# Reshaping a nanobody against yeast OTU1

The target was the OTU domain of ubiquitin thioesterase OTU1, a deubiquitinating enzyme from *Saccharomyces cerevisiae*.

Target sequence: LSVHPVLDDNSCLFHAIAYGIFKQDSVRDLREMVSKEVLNNPVKFNDAILDKPNKDYAQWILKMESWGGAIEIGIISDALAVAIYVVDIDAVKIEKFNEDKFDNYILILFNGIHYDSLTMN

Starting nanobody (VHH): QGQLVESGGGLVQPGGSLRLSCADAGDIRGAWFMAWYRQAPGKERELVARIFKRGYKLYADFVKGRFTISRDNAKSTLYLQMNSLKPEDTAMYYCARKDRLYSDVEYDYWGQGTRVTVSA

Predicted starting complex, target first:
């Protein structure tokens, strides 16, 4: 495994996923994908799940200063048919998204505050 | 095995439309994603559009809403609907198929291409 560092800004999750899948930056596209999925599925992404009104969350995730997390990982994983493994070195665990559903996968590294991409050698 | 055959290219006037088809001898439902690429004379091959197996679509910026990628799983066929064609869209158009993220090649299968000429 090799770490591919990504830009250390508030979009680092999206940078790490975009590199793993596309080998290029797609932050705006990924944020828009998440925003639309949240808006289109208000029963699944309800205020209790989001800890904020559905429409407010959808607008909030479009902003470049908004940090992405597990909700965004799950949406992107399902939409692109790719399992995502988060190697969390801070919590010393691996979080798995759609690992039983998809054969294609990526790994991302999380250190408690920053995401990077992990590539297989 | 996944052989890809494009069709539907031709000569068209600016502002016109064409629909490209890509018949996939392998089951298209097995593809992680499919794509259309184009290559104009003297230029590098460039991505036009991608469609993932769950239906998510990505387009290059130059498309600007003029092209639509789609697929028909029952017919195992990928499509590119091209509207409002411009002379700069003149190129050889290729379909490509990707099955696995980690492989030795960028795309597992490529078609031979179909020519699109947009000329006044």
């Amino acid at each position: 495994l090799s770490v591919h560092p990504v830009l250390d800004d508030n979009s680092c999750l999206f940078h790490a996923i975009a590199y793993g899948i596309f080998k290029q930056d797609s932050v705006r596209d990924l944020r828009e994908m998440v925003s639309k999925e949240v808006l289109n599925n208000p029963v699944k992404f309800n205020d209790a799940i989001l800890d904020k009104p559905n429409k407010d969350y959808a607008q909030w995730i479009l902003k470049m200063e908004s940090w992405g997390g597990a909700i965004e990982i799950g949406i992107i994983s399902d939409a692109l048919a790719v399992a995502i493994y988060v190697v969390d070195i801070d919590a010393v665990k691996i979080e798995k998204f759609n690992e039983d559903k998809f054969d294609n996968y990526i790994l991302i590294l999380f250190n408690g505050i920053h995401y990077d991409s992990l590539t297989m050698n | 095995q996944g052989q890809l055959v494009e069709s539907g290219g031709g000569l068209v006037q600016p502002g016109g439309s064409l629909r490209l088809s890509c018949a996939d001898a392998g089951d298209i439902r097995g593809a992680w994603f499919m794509a259309w690429y184009r290559q104009a004379p003297g230029k590098e091959r460039e991505l036009v559009a991608r469609i993932f197996k769950r239906g998510y679509k990505l387009y290059a910026d130059f498309v600007k809403g003029r092209f639509t990628i789609s697929r028909d799983n029952a017919k195992s066929t990928l499509y590119l609907q091209m509207n409002s064609l411009k002379p700069e869209d003149t190129a050889m158009y290729y379909c490509a198929r990707k099955d696995r993220l980690y492989s030795d090649v960028e795309y597992d299968y490529w078609g031979q291409g179909t020519r699109v000429t947009v000329s006044a």

The target's site combined hydrophobic residues (Ile21, Phe22, Met33, Leu80, Ala81, Val82) with polar and acidic ones (Gln24, Asp29, Glu37, Asp78, Asn104). Numbering is sequential along each chain and follows no antibody scheme.

All structures and binding outcomes here were predicted by computer, and none was measured. A script made each variant from the incumbent, the best design so far.

## 1. Trp32 to Phe, Leu58 to Ile, Tyr107 to Asp

The binder's Trp32, in CDR1, lay against target Ile21, Ala81, Val82 and Asn104 and hydrogen-bonded to the backbone of Leu80 and Ala81. Its Leu58, in CDR2, touched target Phe22 and Asp29, while its Tyr107, in CDR3, had no lasting contact.

When all three were replaced, predicted binding held, and the incumbent stayed. Phe32 lost the hydrogen bonds and Ile58 kept only target Phe22, but new contacts elsewhere in CDR2 may have compensated.

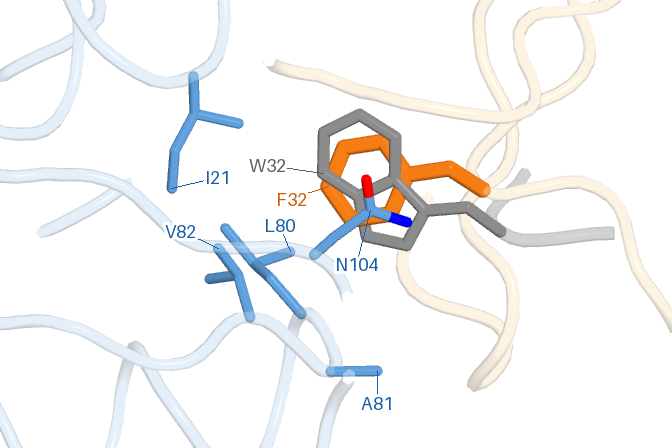
Trp32 to Phe, with the old side chain gray, the new one orange, and target Ile21, Leu80, Ala81, Val82 and Asn104 blue. The close-ups each come from a single predicted structure, whose polar contacts are dashed; the description keeps to bonds found in a majority of the models.

## 2. Arg50 to Phe, Arg54 to Glu

In CDR2, Arg50 grazed target Phe22, and Arg54 formed a salt bridge with target Asp78.

These replacements were predicted to disfavor binding heavily and were discarded. No reliable pose emerged. Glutamate might have repelled target Asp78, but the two changes could not be separated.

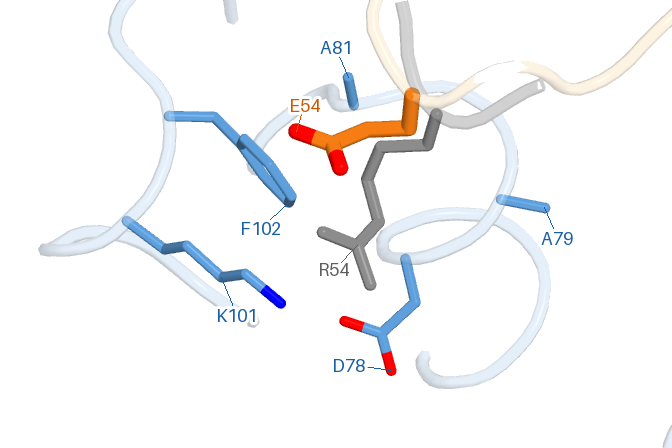
Arg54 to Glu, with target Asp78, Ala81, Lys101 and Phe102.

## 3. Phe33 to Tyr, Leu58 to Phe

Phe33, in CDR1, had no stable partner, while binder Leu58 touched target Phe22 and Asp29.

This pair probably left the binder holding less tightly, by prediction, and was dropped. Tyr33 hydrogen-bonded to the backbone of target Ile21, and Phe58 exchanged target Phe22 for Leu80. Binder Trp32 lost its bond to target Ala81, so the gains may have come at the expense of the existing fit.

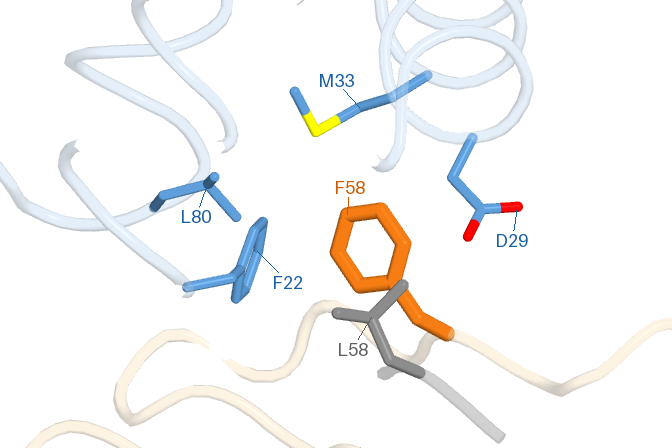
Leu58 to Phe, with target Phe22, Asp29, Met33 and Leu80.

## 4. Trp32 to Tyr, Phe52 to Leu, Arg54 to Thr

Binder Trp32 and Arg54 both touched target Ala81, and Phe52, in CDR2, rested on target Phe22 and Leu80.

With these replacements in place, predicted binding was slightly stronger, and the variant became the incumbent. Tyr32 kept the bond to the backbone of target Leu80, and Leu52 kept both hydrophobic partners. Thr54 gave up the salt bridge and bonded to the backbone of target Ala79. The smaller side chains may have allowed a closer fit, since binder Arg50 gained hydrogen bonds to target Gln24 and the Phe22 backbone.

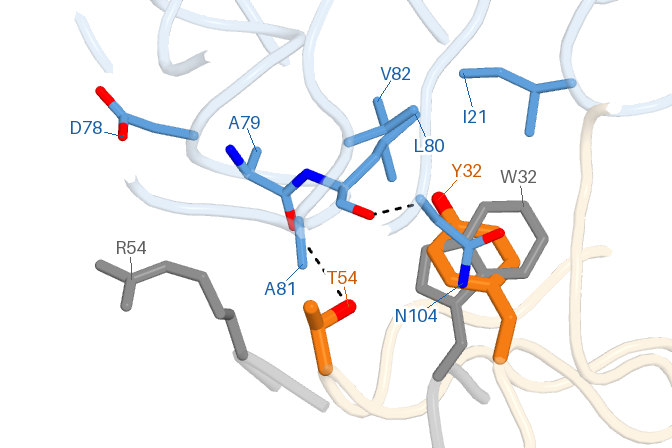
Trp32 to Tyr and Arg54 to Thr, with target Ile21, Asp78 through Val82, and Asn104.

## 5. Arg50 to Asn, Ser103 to Ile

Binder Arg50 now engaged target Phe22 and Gln24, whereas Ser103, in CDR3, only brushed target Met120.

The computed consequence was poorer binding, so neither replacement was kept. Ile103 nestled against target Leu1, Tyr105, Leu107, Thr119 and Met120, but the short Asn50 lost arginine's hydrogen bonds. That loss, with others elsewhere, may have outweighed the added packing.

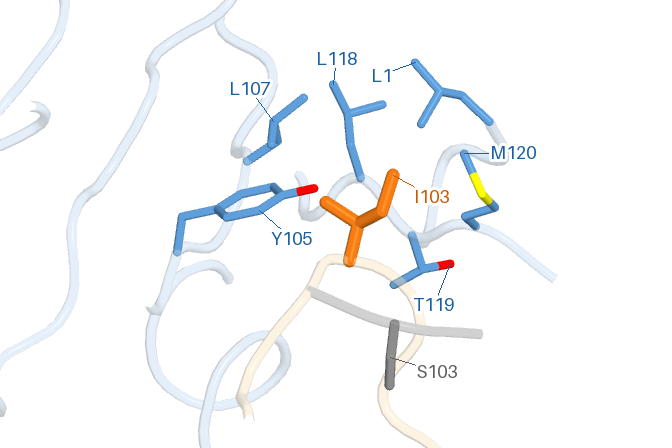
Ser103 to Ile, with target Leu1, Tyr105, Leu107 and Met120, and the old binder overlaid on the new pose.

## 6. Arg50 to Gln, Thr54 to Met, Asp99 to Arg

Binder Arg50, Thr54 and Asp99 (in CDR3) hydrogen-bonded to the target at Phe22 and Gln24, at Ala79, and at Asn104, respectively.

Replacing them disfavored modelled binding, and the incumbent remained. Gln50 and Arg99 scarcely reached the target, and Met54 touched target Leu80 and Ala81 but had no hydroxyl to offer the backbone. Lost hydrogen bonding was a plausible cause.

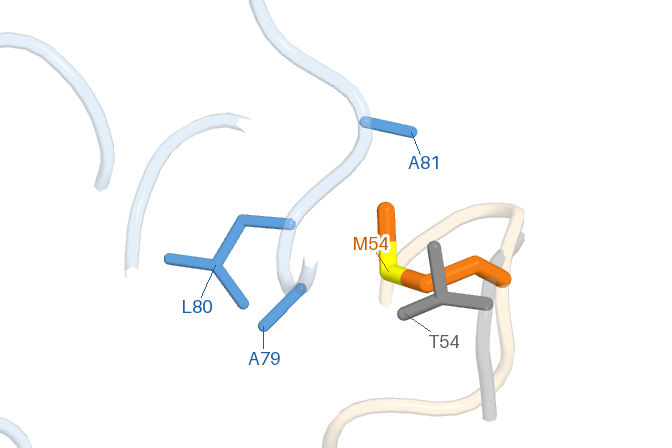
Thr54 to Met, with target Ala79, Leu80 and Ala81.

## 7. Arg29 to Ser, Leu58 to Phe

Arg29, in CDR1, made no persistent contact, and binder Leu58 by now touched only target Phe22.

These replacements probably left the binder gripping more tightly, as modelled, and both were carried forward. Ser29 remained unengaged, while Phe58 spanned target Phe22 and Asp29. Binder Phe33 settled onto target Ile21 and Phe22, and framework Tyr37 bonded to target Gln24. Fuller coverage of this hydrophobic patch may have helped. Phe58 had also appeared in the weaker variant 3, so any benefit from it seemed to depend on context.

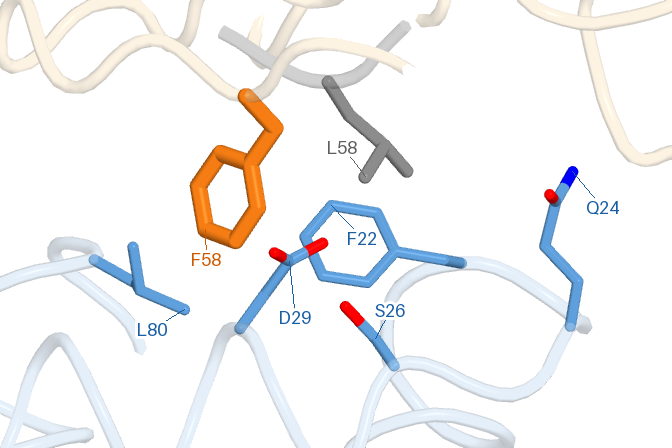
Leu58 to Phe, with target Phe22, Gln24, Ser26, Asp29 and Leu80.

## 8. Lys57 to Thr, Val105 to Gly

Neither Lys57, in CDR2, nor Val105, in CDR3, consistently met the target.

With both replaced, predicted binding was about the same, and the incumbent stood. Thr57 made no stable contact and Gly105 merely skimmed target Lys23, consistent with peripheral roles.

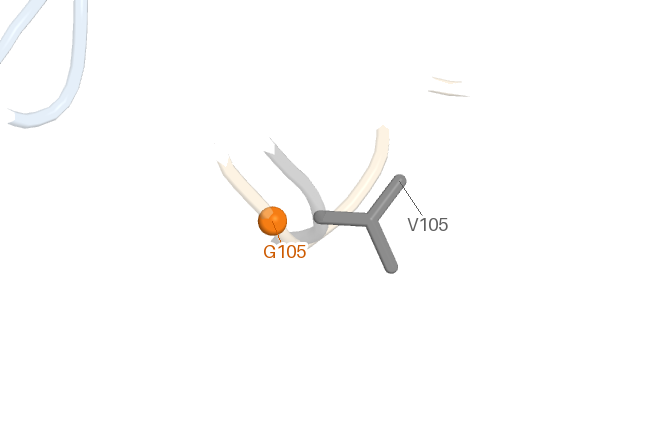
Val105 to Gly, with no target residue near enough to draw.

## 9. Arg50 to Trp, Leu52 to Gln

Binder Arg50 and Leu52 both leaned on target Phe22, and the leucine also reached target Leu80.

The predicted consequence was far worse binding, and the variant was rejected. The pose shifted, with Trp50 against target Phe22 and Gln52 bonded to the backbone of target Leu80. A bulky ring and a polar amide together probably disrupted the hydrophobic fit.

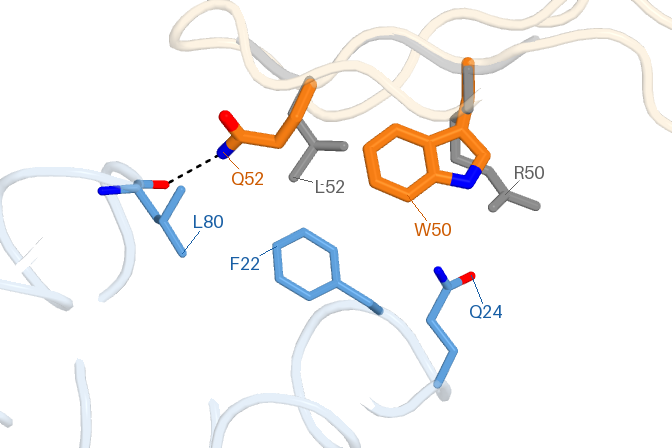
Arg50 to Trp and Leu52 to Gln, with target Phe22, Gln24 and Leu80, and the old binder overlaid on the new pose.

## 10. Phe33 to Tyr, Lys53 to Ile

Binder Phe33 covered target Ile21 and Phe22, while Lys53, in CDR2, had no regular partner.

These replacements had a neutral influence on computed binding and were not retained. Tyr33 preserved the packing and bonded to the backbone of target Ile21, and Ile53 grazed target Ala81. The added bond perhaps only repaid the cost of taking a hydroxyl out of water.

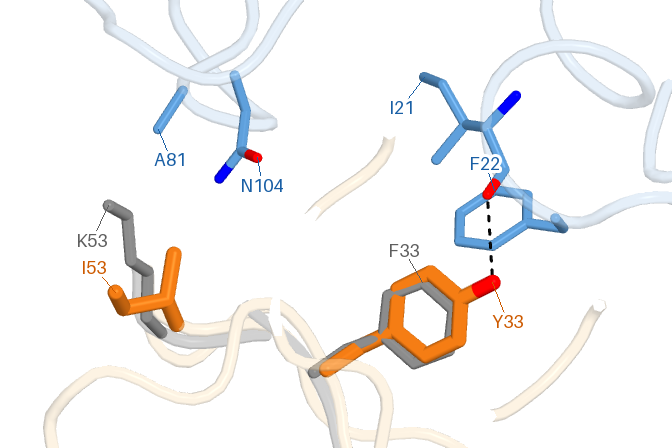
Phe33 to Tyr and Lys53 to Ile, with target Ile21, Phe22, Ala81 and Asn104.

## 11. Phe58 to Ile, Leu101 to Gly

Binder Phe58 touched target Phe22 and Asp29. Leu101, in CDR3, lay against target Ile21 and Asn104, bonding to the latter through its own backbone.

This pair was expected to leave the binder holding far less tightly and was discarded. No dependable pose was found. Glycine removes a hydrophobic side chain and adds flexibility, which could have unseated CDR3.

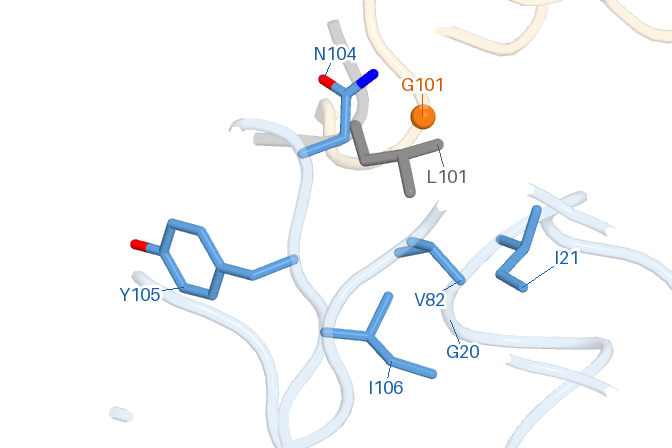
Leu101 to Gly, with target Ile21, Val82, Asn104 and Ile106.

## 12. Tyr32 to Leu, Lys57 to Thr

Binder Tyr32 touched target Ile21, Leu80 and Asn104 and bonded to the Leu80 backbone. Binder Lys57 was still unengaged.

With these replacements in place, predicted binding was stronger, giving a new incumbent. Leu32 gave up the hydrogen bond and sat against target Val82 and Asn104. Thr57 found no partner and had appeared in the neutral variant 8, so an aliphatic fit against Val82 was the likelier explanation, though it was never tested alone.

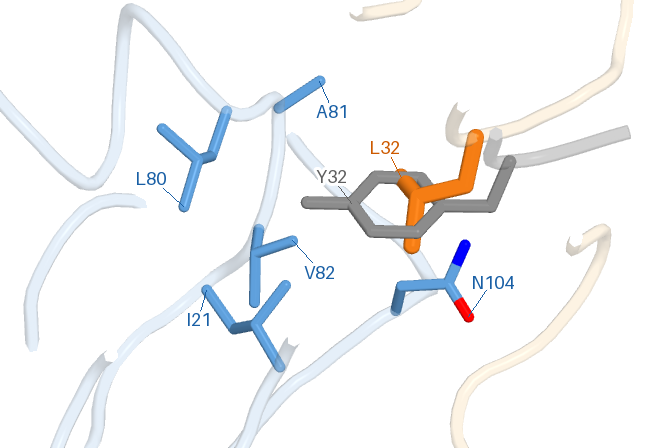
Tyr32 to Leu, with target Ile21, Leu80, Ala81, Val82 and Asn104.

## 13. Phe58 to Ile, Tyr102 to Lys

Binder Phe58 now contacted target Phe22, Asp29 and Met33, and Tyr102, in CDR3, rested on target Tyr105.

After both replacements, modelled binding held, and the incumbent stayed. Ile58 kept only target Asp29, and Lys102 hardly reached target Tyr105. The thinner contacts did not explain this tolerance, but the result pointed to Gly101 as the likelier liability in variant 11.

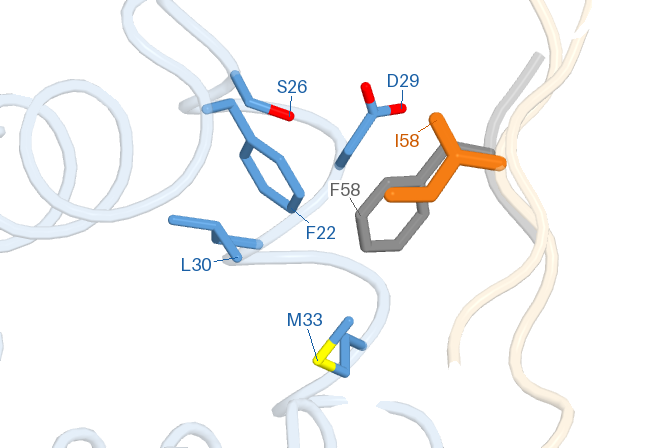
Phe58 to Ile, with target Phe22, Asp29, Leu30 and Met33.

## 14. Arg50 to Leu, Tyr56 to Arg, Asp104 to Gln

Binder Arg50 engaged target Phe22 and Gln24. Tyr56, in CDR2, touched target Met33 and Ala79 and hydrogen-bonded to target Glu37. Asp104, in CDR3, brushed target Lys23.

These replacements strongly disfavored predicted binding and were dropped. With no trustworthy pose, the cause remained uncertain, though removing two side chains that combined packing with hydrogen bonding was probably costly.

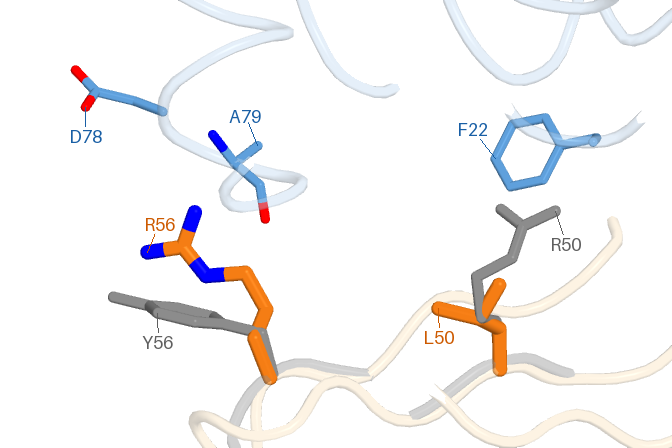
Tyr56 to Arg and Arg50 to Leu, with target Phe22, Asp78 and Ala79, and the old binder overlaid on the new pose.

## The best design and what the target favored

Variant 12 was the best overall, carrying Ser29, Leu32, Leu52, Thr54, Thr57 and Phe58. Its predicted binding was far better than the starting design's, and its interface was modelled with moderate confidence.

Final sequence: QGQLVESGGGLVQPGGSLRLSCADAGDISGALFMAWYRQAPGKERELVARILKTGYTFYADFVKGRFTISRDNAKSTLYLQMNSLKPEDTAMYYCARKDRLYSDVEYDYWGQGTRVTVSA

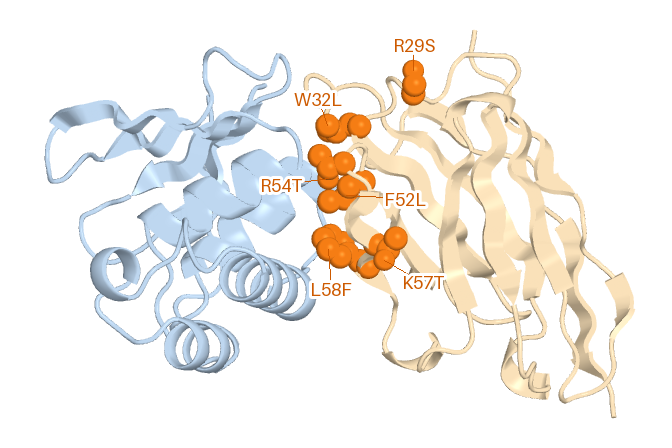
The final complex, with the target pale blue, the binder pale orange, and side chains that differ from the start as orange spheres.

The predictions favored hydrophobic coverage of target Ile21, Phe22, Leu80 and Val82, supplied by binder leucines at 32, 52 and 101 and an aromatic ring at 33. Hydrogen bonds surrounded this patch: binder Thr54 to the backbone of target Ala79, binder Tyr56 to target Glu37, and binder Tyr37, Arg50 and Glu106 to target Gln24. Framework Asp61 added a salt bridge to target Arg28. Binder positions 58 and 102 carried aromatic rings but tolerated isoleucine and lysine, respectively.

The predictions also favored keeping the binder's Arg50, since every variant that replaced it fared worse, although each carried other changes. With the same caveat, they argued against glutamine at 52, glutamate or methionine at 54, arginine at 56 and glycine at 101.